# A minibinder against Campylobacterales pyridoxamine 5'-phosphate oxidase

The binder covers a mixed surface on pyridoxamine 5'-phosphate oxidase from Campylobacterales. A mostly helical stretch presents tyrosines, a proline, an asparagine and a leucine. Beside it, a short strand and neighboring loops offer nonpolar side chains, a glutamine, exposed backbone and a lysine.

Target sequence: MMDLKEIAQFLDDNAPAFLATLGTCGNPRVRPIQSPLLVGDKIYFCTANTKGLFKHIKNYNDIEFCSCAKDGTFLRLRANAVFEPNLEVKKMMFKKYPYLVNLYETPQNPKFEVFYLDHLSARMQFMNGEFKLFKA

Starting binder, 87 residues: QLFFADLSEEDLELVAKLSPKAQKAFDKYRKAYQTVKEAAAQGEATGDVSRTGLFIIWDLIDDYEDEFSDEELQKLFEAMMNYFLRN

Structure prediction before any mutation:
Amino acid sequence: MMDLKEIAQFLDDNAPAFLATLGTCGNPRVRPIQSPLLVGDKIYFCTANTKGLFKHIKNYNDIEFCSCAKDGTFLRLRANAVFEPNLEVKKMMFKKYPYLVNLYETPQNPKFEVFYLDHLSARMQFMNGEFKLFKA
Amino acid sequence: QLFFADLSEEDLELVAKLSPKAQKAFDKYRKAYQTVKEAAAQGEATGDVSRTGLFIIWDLIDDYEDEFSDEELQKLFEAMMNYFLRN
């Protein structure tokens, strides 16, 4: 068994992860994402509401991530992404990732969005064949 | 007139080939990368500086792929990548 803190730490250590979404035409779409932030019992990410992934998630919020460590350990996450108007979390994002100031100027920027992973399930696969699971 | 005080002559030549809109994008994302490097130098970086720098370049491409022609994006990518490799 693994816990949410282990998942967040792996995402931090092996950033960027690669986020898959359902495109608006029904095709899979994928891109790197590098903004994990654990607050309480939720893992958050940030993005801009001008990006394709925002539109994809608003249309269909079932998503999957993958992330791989240098030693071959592989993490796969599945969740429902939920955008949240949470200024406190947005401020914490800017503190963790200072370069966001250069992109958005302030946490209140109307383009700046945060989402958390609801109904999170995860599998961590090790090269020796062992694995760990998480289910929210 | 834009001032790029921290650019080499080679970088300035690449930037000069960009449209004014692409120069603004280059400057914004160059400064984002400088912020990552400064945090790392102070022991405050989250994650690997090189991986974060590559992510910043990819994020720039994702932001602007619909705003520039493929040729303009290629010039912008070249300018960013050359800056990243030298810094």

The binder's second helix lies against target Pro98, Tyr99, Asn102 and Leu103, and the loop after it reaches target Tyr97. Its third helix covers target Pro32 to Gln34, hydrogen bonds to the backbone of target Asn14 and Ala15, and sets aspartates around target Lys51. Every structure and effect described here is computed, and none is measured in a laboratory.

## The helical patch and the lysine site

The first mutant puts phenylalanine in place of Tyr29, leucine in place of Thr35 and valine in place of Thr52 in the binder, and it underperforms badly in silico. In the starting design, Tyr29 rests on target Leu103, Thr35 hydrogen bonds to target Asn102, and Thr52 hydrogen bonds to target Gln34. The mutant cannot be placed reliably on the target, so its contacts are unknown. Each substitution removes a hydroxyl, which suggests that lost hydrogen bonds matter, but none can be blamed individually.

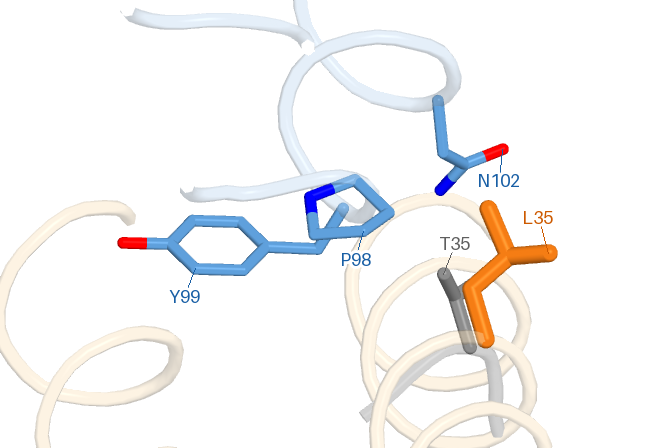
Leucine in place of binder Thr35 near target Pro98, Tyr99 and Asn102, with the old side chain gray, the new one orange and target residues blue. Dashes in these pictures mark polar contacts in a single prediction; only those that persist from model to model count as bonds in the text.

Tyrosine in place of binder Lys28 leaves predicted affinity about the same. The lysine lies against target Asn102 and Leu103, whereas the ring only grazes them. Binder Lys31, Thr52 and Leu60 pick up contacts with target Asn102, Tyr99 and Leu103, respectively, while binder Tyr29 leaves Leu103. These shifts may cancel out, and the substitution is not kept.

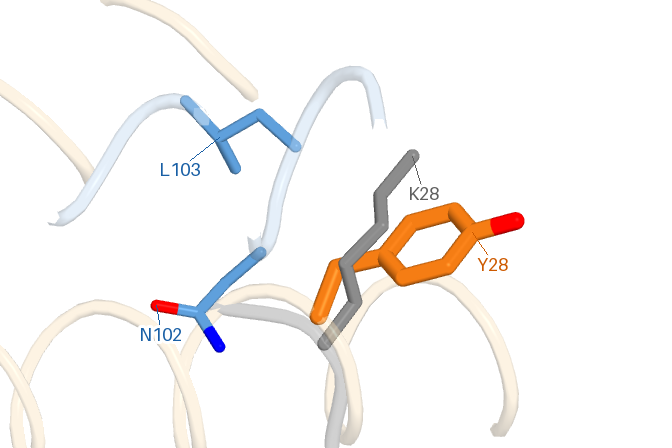
Tyrosine in place of binder Lys28, beside target Asn102 and Leu103.

With tryptophan in place of binder Ala32, predicted affinity falls sharply. The alanine's methyl group sits against target Asn102, and the mutant has no dependable bound arrangement. A likely reason is that the second helix approaches the target too closely here to admit an indole ring.

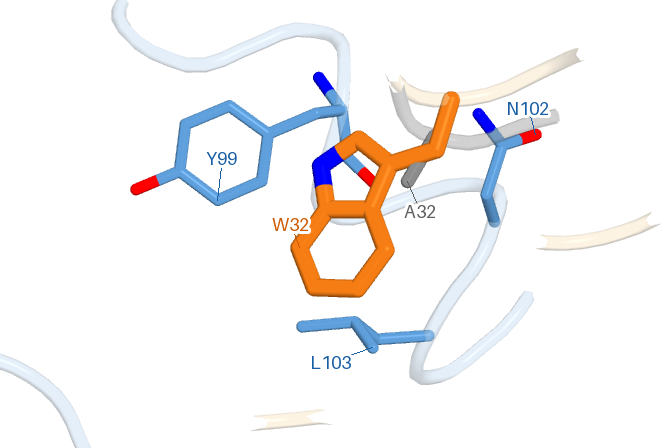
Tryptophan in place of binder Ala32, with target Tyr99, Asn102 and Leu103.

Leucine in place of binder Ala32 is predicted to diminish binding greatly. Again, no trustworthy complex shows what becomes of the contact with target Asn102. Leucine is smaller and more flexible than tryptophan, so if crowding is the cause, there appears to be little spare room.

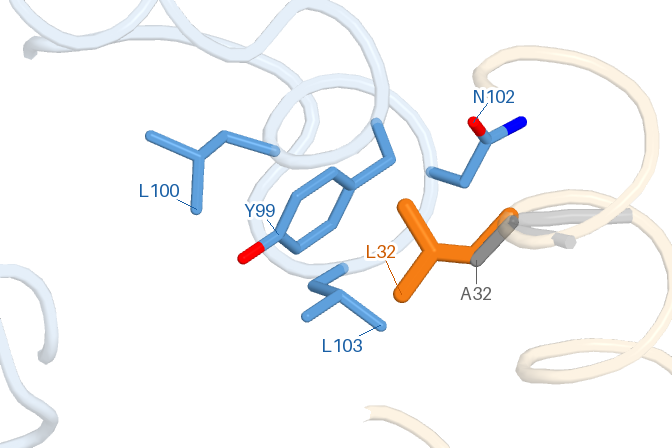
Leucine in place of binder Ala32, laid onto the earlier design's pose, with target Tyr99, Leu100, Asn102 and Leu103.

On the third helix, asparagine in place of binder Asp63 is computed to be neutral. The aspartate forms a salt bridge with target Lys51, which the uncharged amide hardly reaches. Binder Thr52 gains contact with target Tyr99, and binder Thr46 loses target Tyr97. This salt bridge seems dispensable, perhaps because binder Asp59 and Asp62 pair with the same lysine. The aspartate stays.

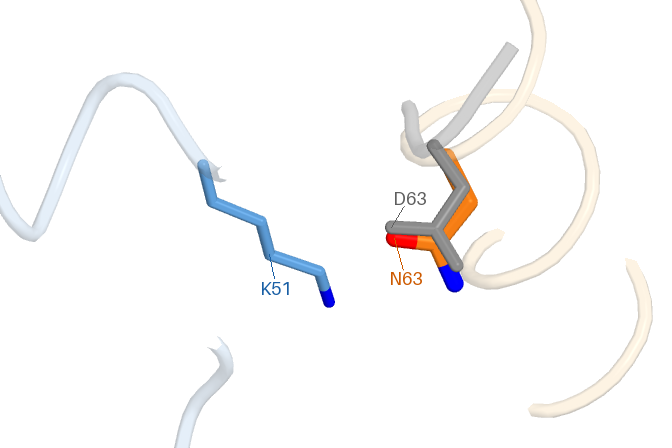
Asparagine in place of binder Asp63, next to target Lys51.

The mutant with tyrosine in place of binder Ala32 is predicted to bind far more weakly. Where alanine fits against target Asn102, tyrosine leaves the binder's placement uncertain. Its hydroxyl could in principle pair with an asparagine, but that presumably cannot offset the bulk of the ring. The starting sequence remains the best design so far.

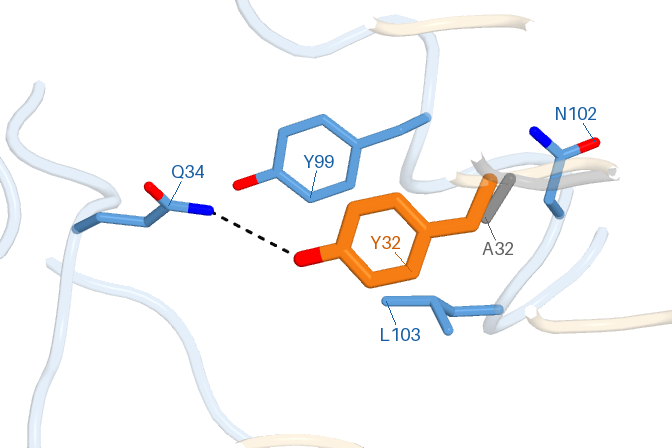
Tyrosine in place of binder Ala32, with target Gln34, Tyr99, Asn102 and Leu103.

## The binder's loop and its flanking helices

Proline in place of binder Thr46 is predicted to boost binding greatly. The threonine touches target Tyr97, and the proline meets both Tyr97 and its neighbor Lys96. Binder Thr52 also gains target Tyr99, while binder Tyr29 loses target Leu103. Proline rings sit well against aromatic side chains and restrict the backbone, so closer packing and a steadier loop may both contribute. This mutant becomes the best design so far.

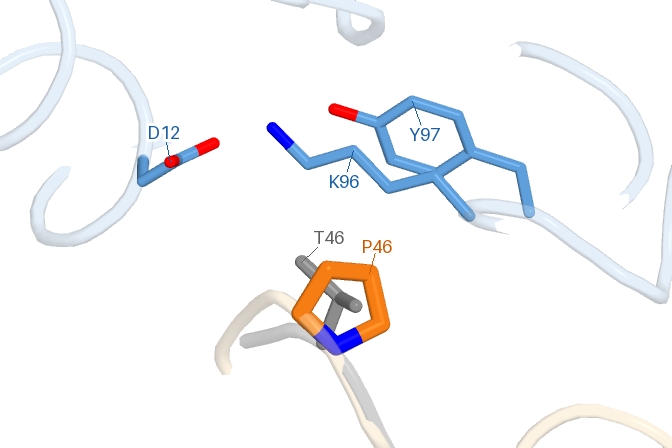
Proline in place of binder Thr46, with target Asp12, Lys96 and Tyr97.

Added to that binder, glutamine in place of Ala39, tyrosine in place of Phe55 and methionine in place of Asp63 are together computed to be favorable. Ala39 has no steady partner, but glutamine is long enough to hydrogen bond to the backbone of target Lys96 and lean on target Pro98. Tyr55 covers target Pro32, Ile33 and Gln34, as the phenylalanine does. Met63 exchanges a salt bridge for packing against target Ala48, Lys51 and Tyr104, whose nonpolar portions plausibly suit its flexible chain.

Elsewhere, binder Tyr29 regains target Leu103, and binder Ala32 adds target Tyr99 and Leu103. Binder Thr52 leaves target Tyr99, and a backbone hydrogen bond from binder Asp59 to target Lys51 disappears. The gain cannot be assigned to any one substitution, and all three are carried forward in the best design so far.

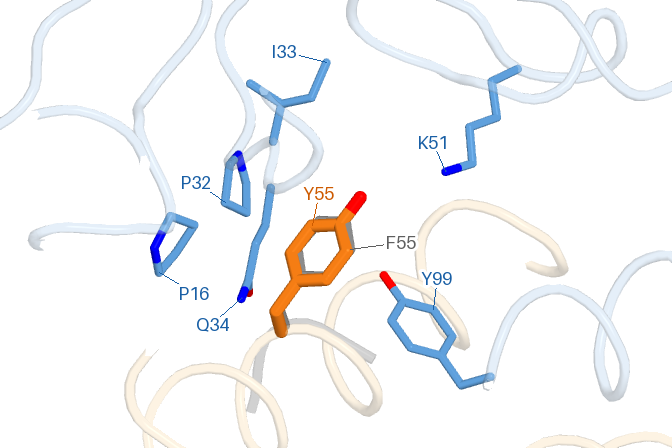
Tyrosine in place of binder Phe55, with target residues including Pro32, Ile33 and Gln34.

## Around target Asn102 and Gln34

Predicted affinity falls with leucine in place of binder Thr35, this time as a single substitution. Leucine still rests on target Pro98 and Tyr99, but its side chain cannot make the threonine's hydrogen bond to target Asn102. Binder Gln39 also loses its bond to the backbone of target Lys96. New contacts from binder Arg51 to target Ala15 and from binder Trp58 to target Phe18 evidently do not compensate.

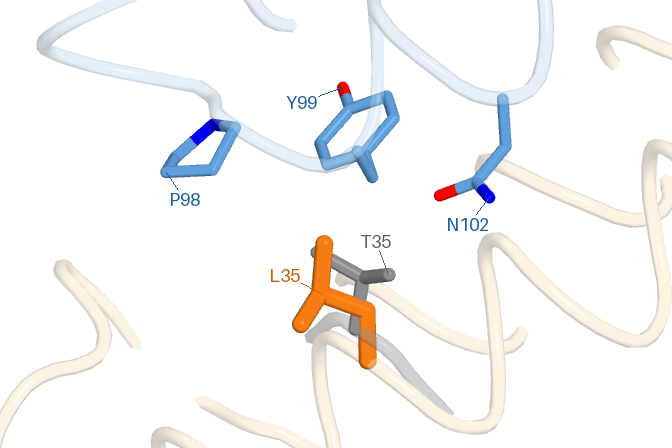
Leucine in place of binder Thr35, facing target Pro98, Tyr99 and Asn102.

Valine in place of binder Thr35 underperforms the best design so far in silico. Packing against target Pro98 and Tyr99 survives, while target Asn102 loses both the hydrogen bond and its contact with binder Lys31. Valine has nearly the shape of threonine, with a methyl group where the hydroxyl would be. The comparison therefore points to the hydroxyl as the useful feature, and threonine stays.

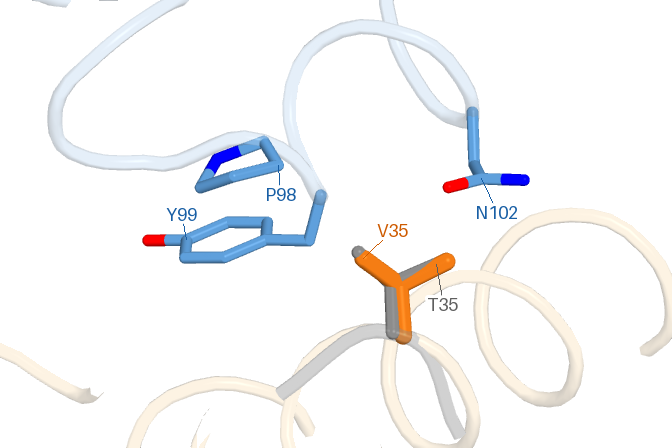
Valine in place of binder Thr35, facing target Pro98, Tyr99 and Asn102.

A binder with serine in place of Ala32, tyrosine in place of Thr52 and glutamine in place of Tyr55 is predicted to bind more weakly. Ser32 keeps target Tyr99 but loses target Asn102 and Leu103. Tyr52 gives up the hydrogen bond to target Gln34 and lies against target Tyr97 and Tyr99. Gln55 touches target Gln34 and makes a backbone hydrogen bond to it, but no longer covers target Pro32 and Ile33. Binder Arg51 gains packing with target Ala15. Uncovering the strand is one plausible cost, though the effects cannot be separated, and none of these substitutions is kept.

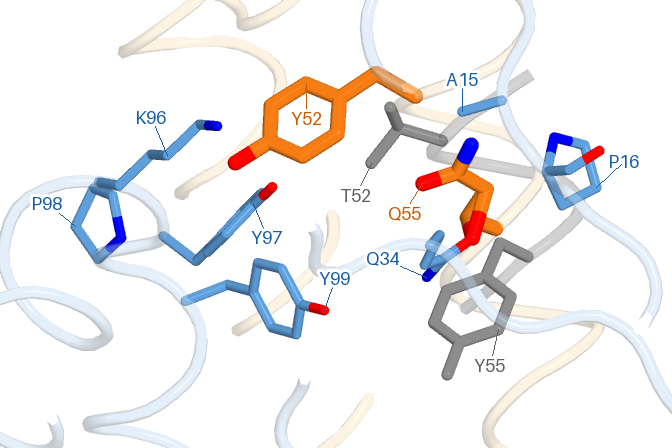
Glutamine in place of binder Tyr55 and tyrosine in place of binder Thr52, with target residues including Gln34, Tyr97 and Tyr99.

## The binder's fourth helix and target Leu103

With tyrosine in place of binder Phe84, predicted affinity rises. Neither residue has a lasting contact with the target from this position on the fourth helix. Binder Leu60 comes to rest on target Leu103 as binder Tyr29 and Ala32 leave it, and binder Arg51 loses its hydrogen bond to the backbone of target Asn14. These contacts do not explain the gain, which may reflect a small adjustment among the binder's helices. Tyr84 joins the best design so far.

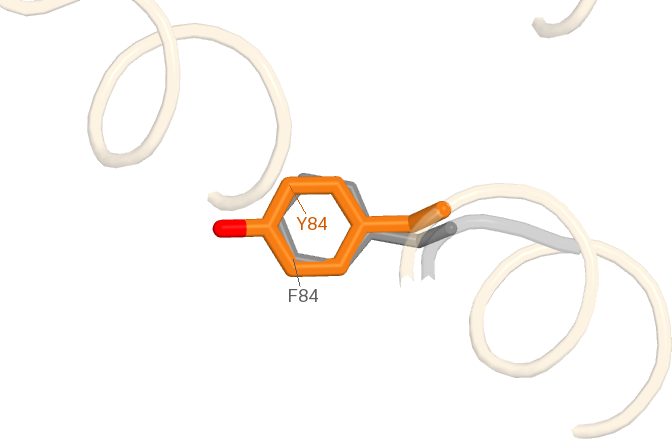
Tyrosine in place of binder Phe84, with no target residue close enough to be drawn.

Isoleucine in place of binder Leu60 makes no appreciable difference to predicted binding. Both side chains reach target Leu103 from the third helix. They share the same size and nonpolar character, and the site seems indifferent to where the chain branches. Leucine is retained.

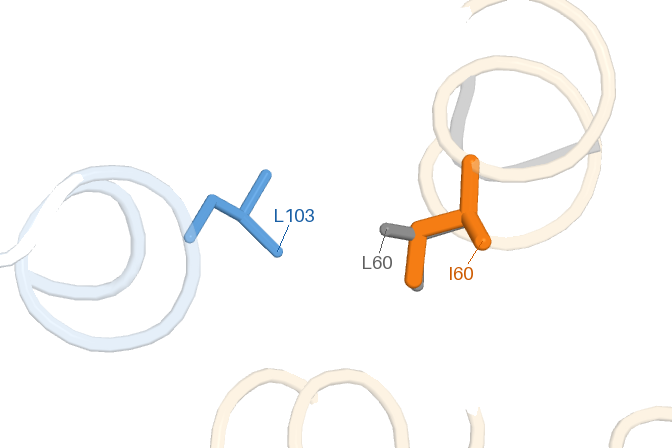
Isoleucine in place of binder Leu60, beside target Leu103.

Tyrosine in place of binder Leu60 is computed to be unfavorable. The ring still meets target Leu103, but binder Lys31, Ala32 and Asp62 lose their packing against target Asn102, Tyr99 and Lys51, respectively. Since isoleucine is tolerated, the larger and more polar tyrosine may be nudging nearby parts of the interface apart. It is not carried forward.

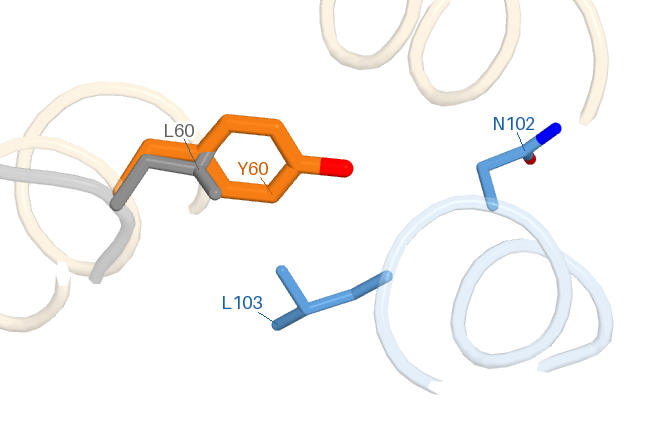
Tyrosine in place of binder Leu60, beside target Asn102 and Leu103.

## Around target Pro32 and Pro98

Predicted affinity holds steady with phenylalanine in place of binder Trp58. The tryptophan lies on target Pro32, while the smaller ring finds no consistent partner, and binder Met63 regains contact with target Ala48. Either the tryptophan's contact contributes little or the other change offsets its loss. The best design so far keeps Trp58.

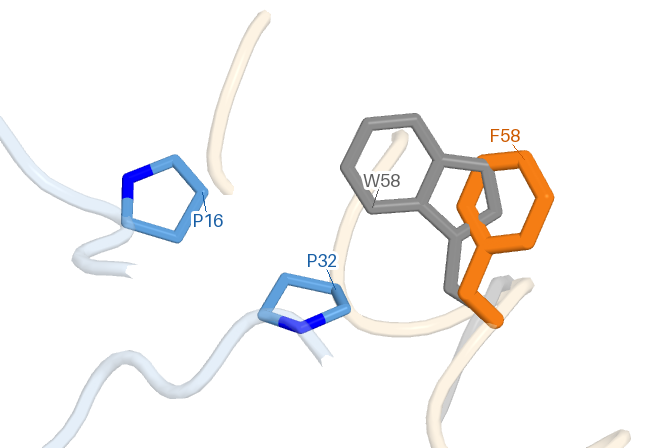
Phenylalanine in place of binder Trp58, with target Pro16 and Pro32.

Isoleucine in place of binder Thr35 is predicted to diminish binding severely. It covers target Pro98 and Tyr99 but lacks the hydrogen bond to target Asn102. In addition, binder Ala32 separates from Asn102, and binder Leu60 from target Leu103. Isoleucine and valine both preserve threonine's branching near the backbone, so that shape appears insufficient without the hydroxyl. Threonine is retained.

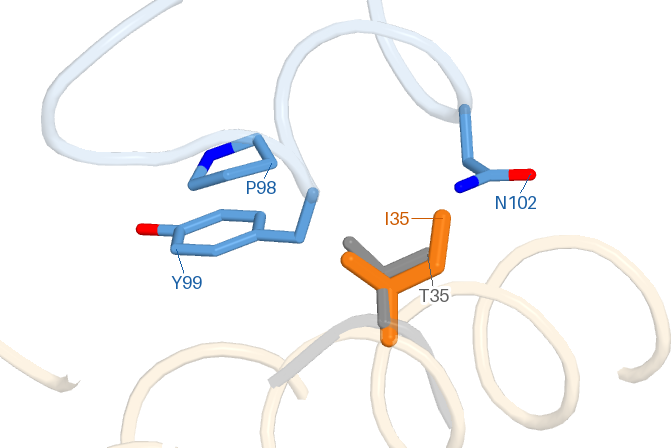
Isoleucine in place of binder Thr35, facing target Pro98, Tyr99 and Asn102.

## The whole interface

The best design overall carries glutamine in place of Ala39, proline in place of Thr46, tyrosine in place of Phe55, methionine in place of Asp63 and tyrosine in place of Phe84. It far outperforms the starting binder in silico, and its interface is predicted with confidence.

Final binder sequence: QLFFADLSEEDLELVAKLSPKAQKAFDKYRKAYQTVKEQAAQGEAPGDVSRTGLYIIWDLIDMYEDEFSDEELQKLFEAMMNYYLRN

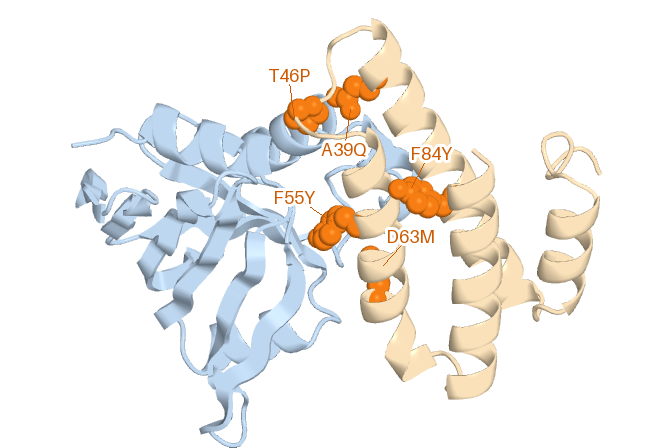
The whole final complex, with the target pale blue, the binder pale orange and the side chains that differ from the start as orange spheres.

Against the target's helical patch, the predictions favor small, closely fitted side chains. Binder position 35 is best served by threonine, which packs against target Pro98 and Tyr99 while hydrogen bonding to target Asn102. Position 32 favors alanine, and loop position 46 favors proline against target Lys96 and Tyr97, the largest predicted gain from a single substitution. At binder position 60, leucine or isoleucine suits target Leu103.

Along the strand, the favored designs keep an aromatic ring at binder position 55 over target Pro32 to Gln34, with binder Thr52 bonded to Gln34, although neither position is tested alone. Binder Gln39, Tyr55 and Met63 are supported as a set, and Tyr84 helps in silico without a steady target contact. Binder Asp59 keeps its salt bridge to target Lys51, while a charge at binder position 63 and the full bulk of Trp58 appear optional.

The predictions argue against bulky residues at binder position 32, against leucine, valine or isoleucine at position 35, and against tyrosine at position 60. On this surface, they favor adding packing where there is room while preserving the close fit and hydrogen bond at target Asn102.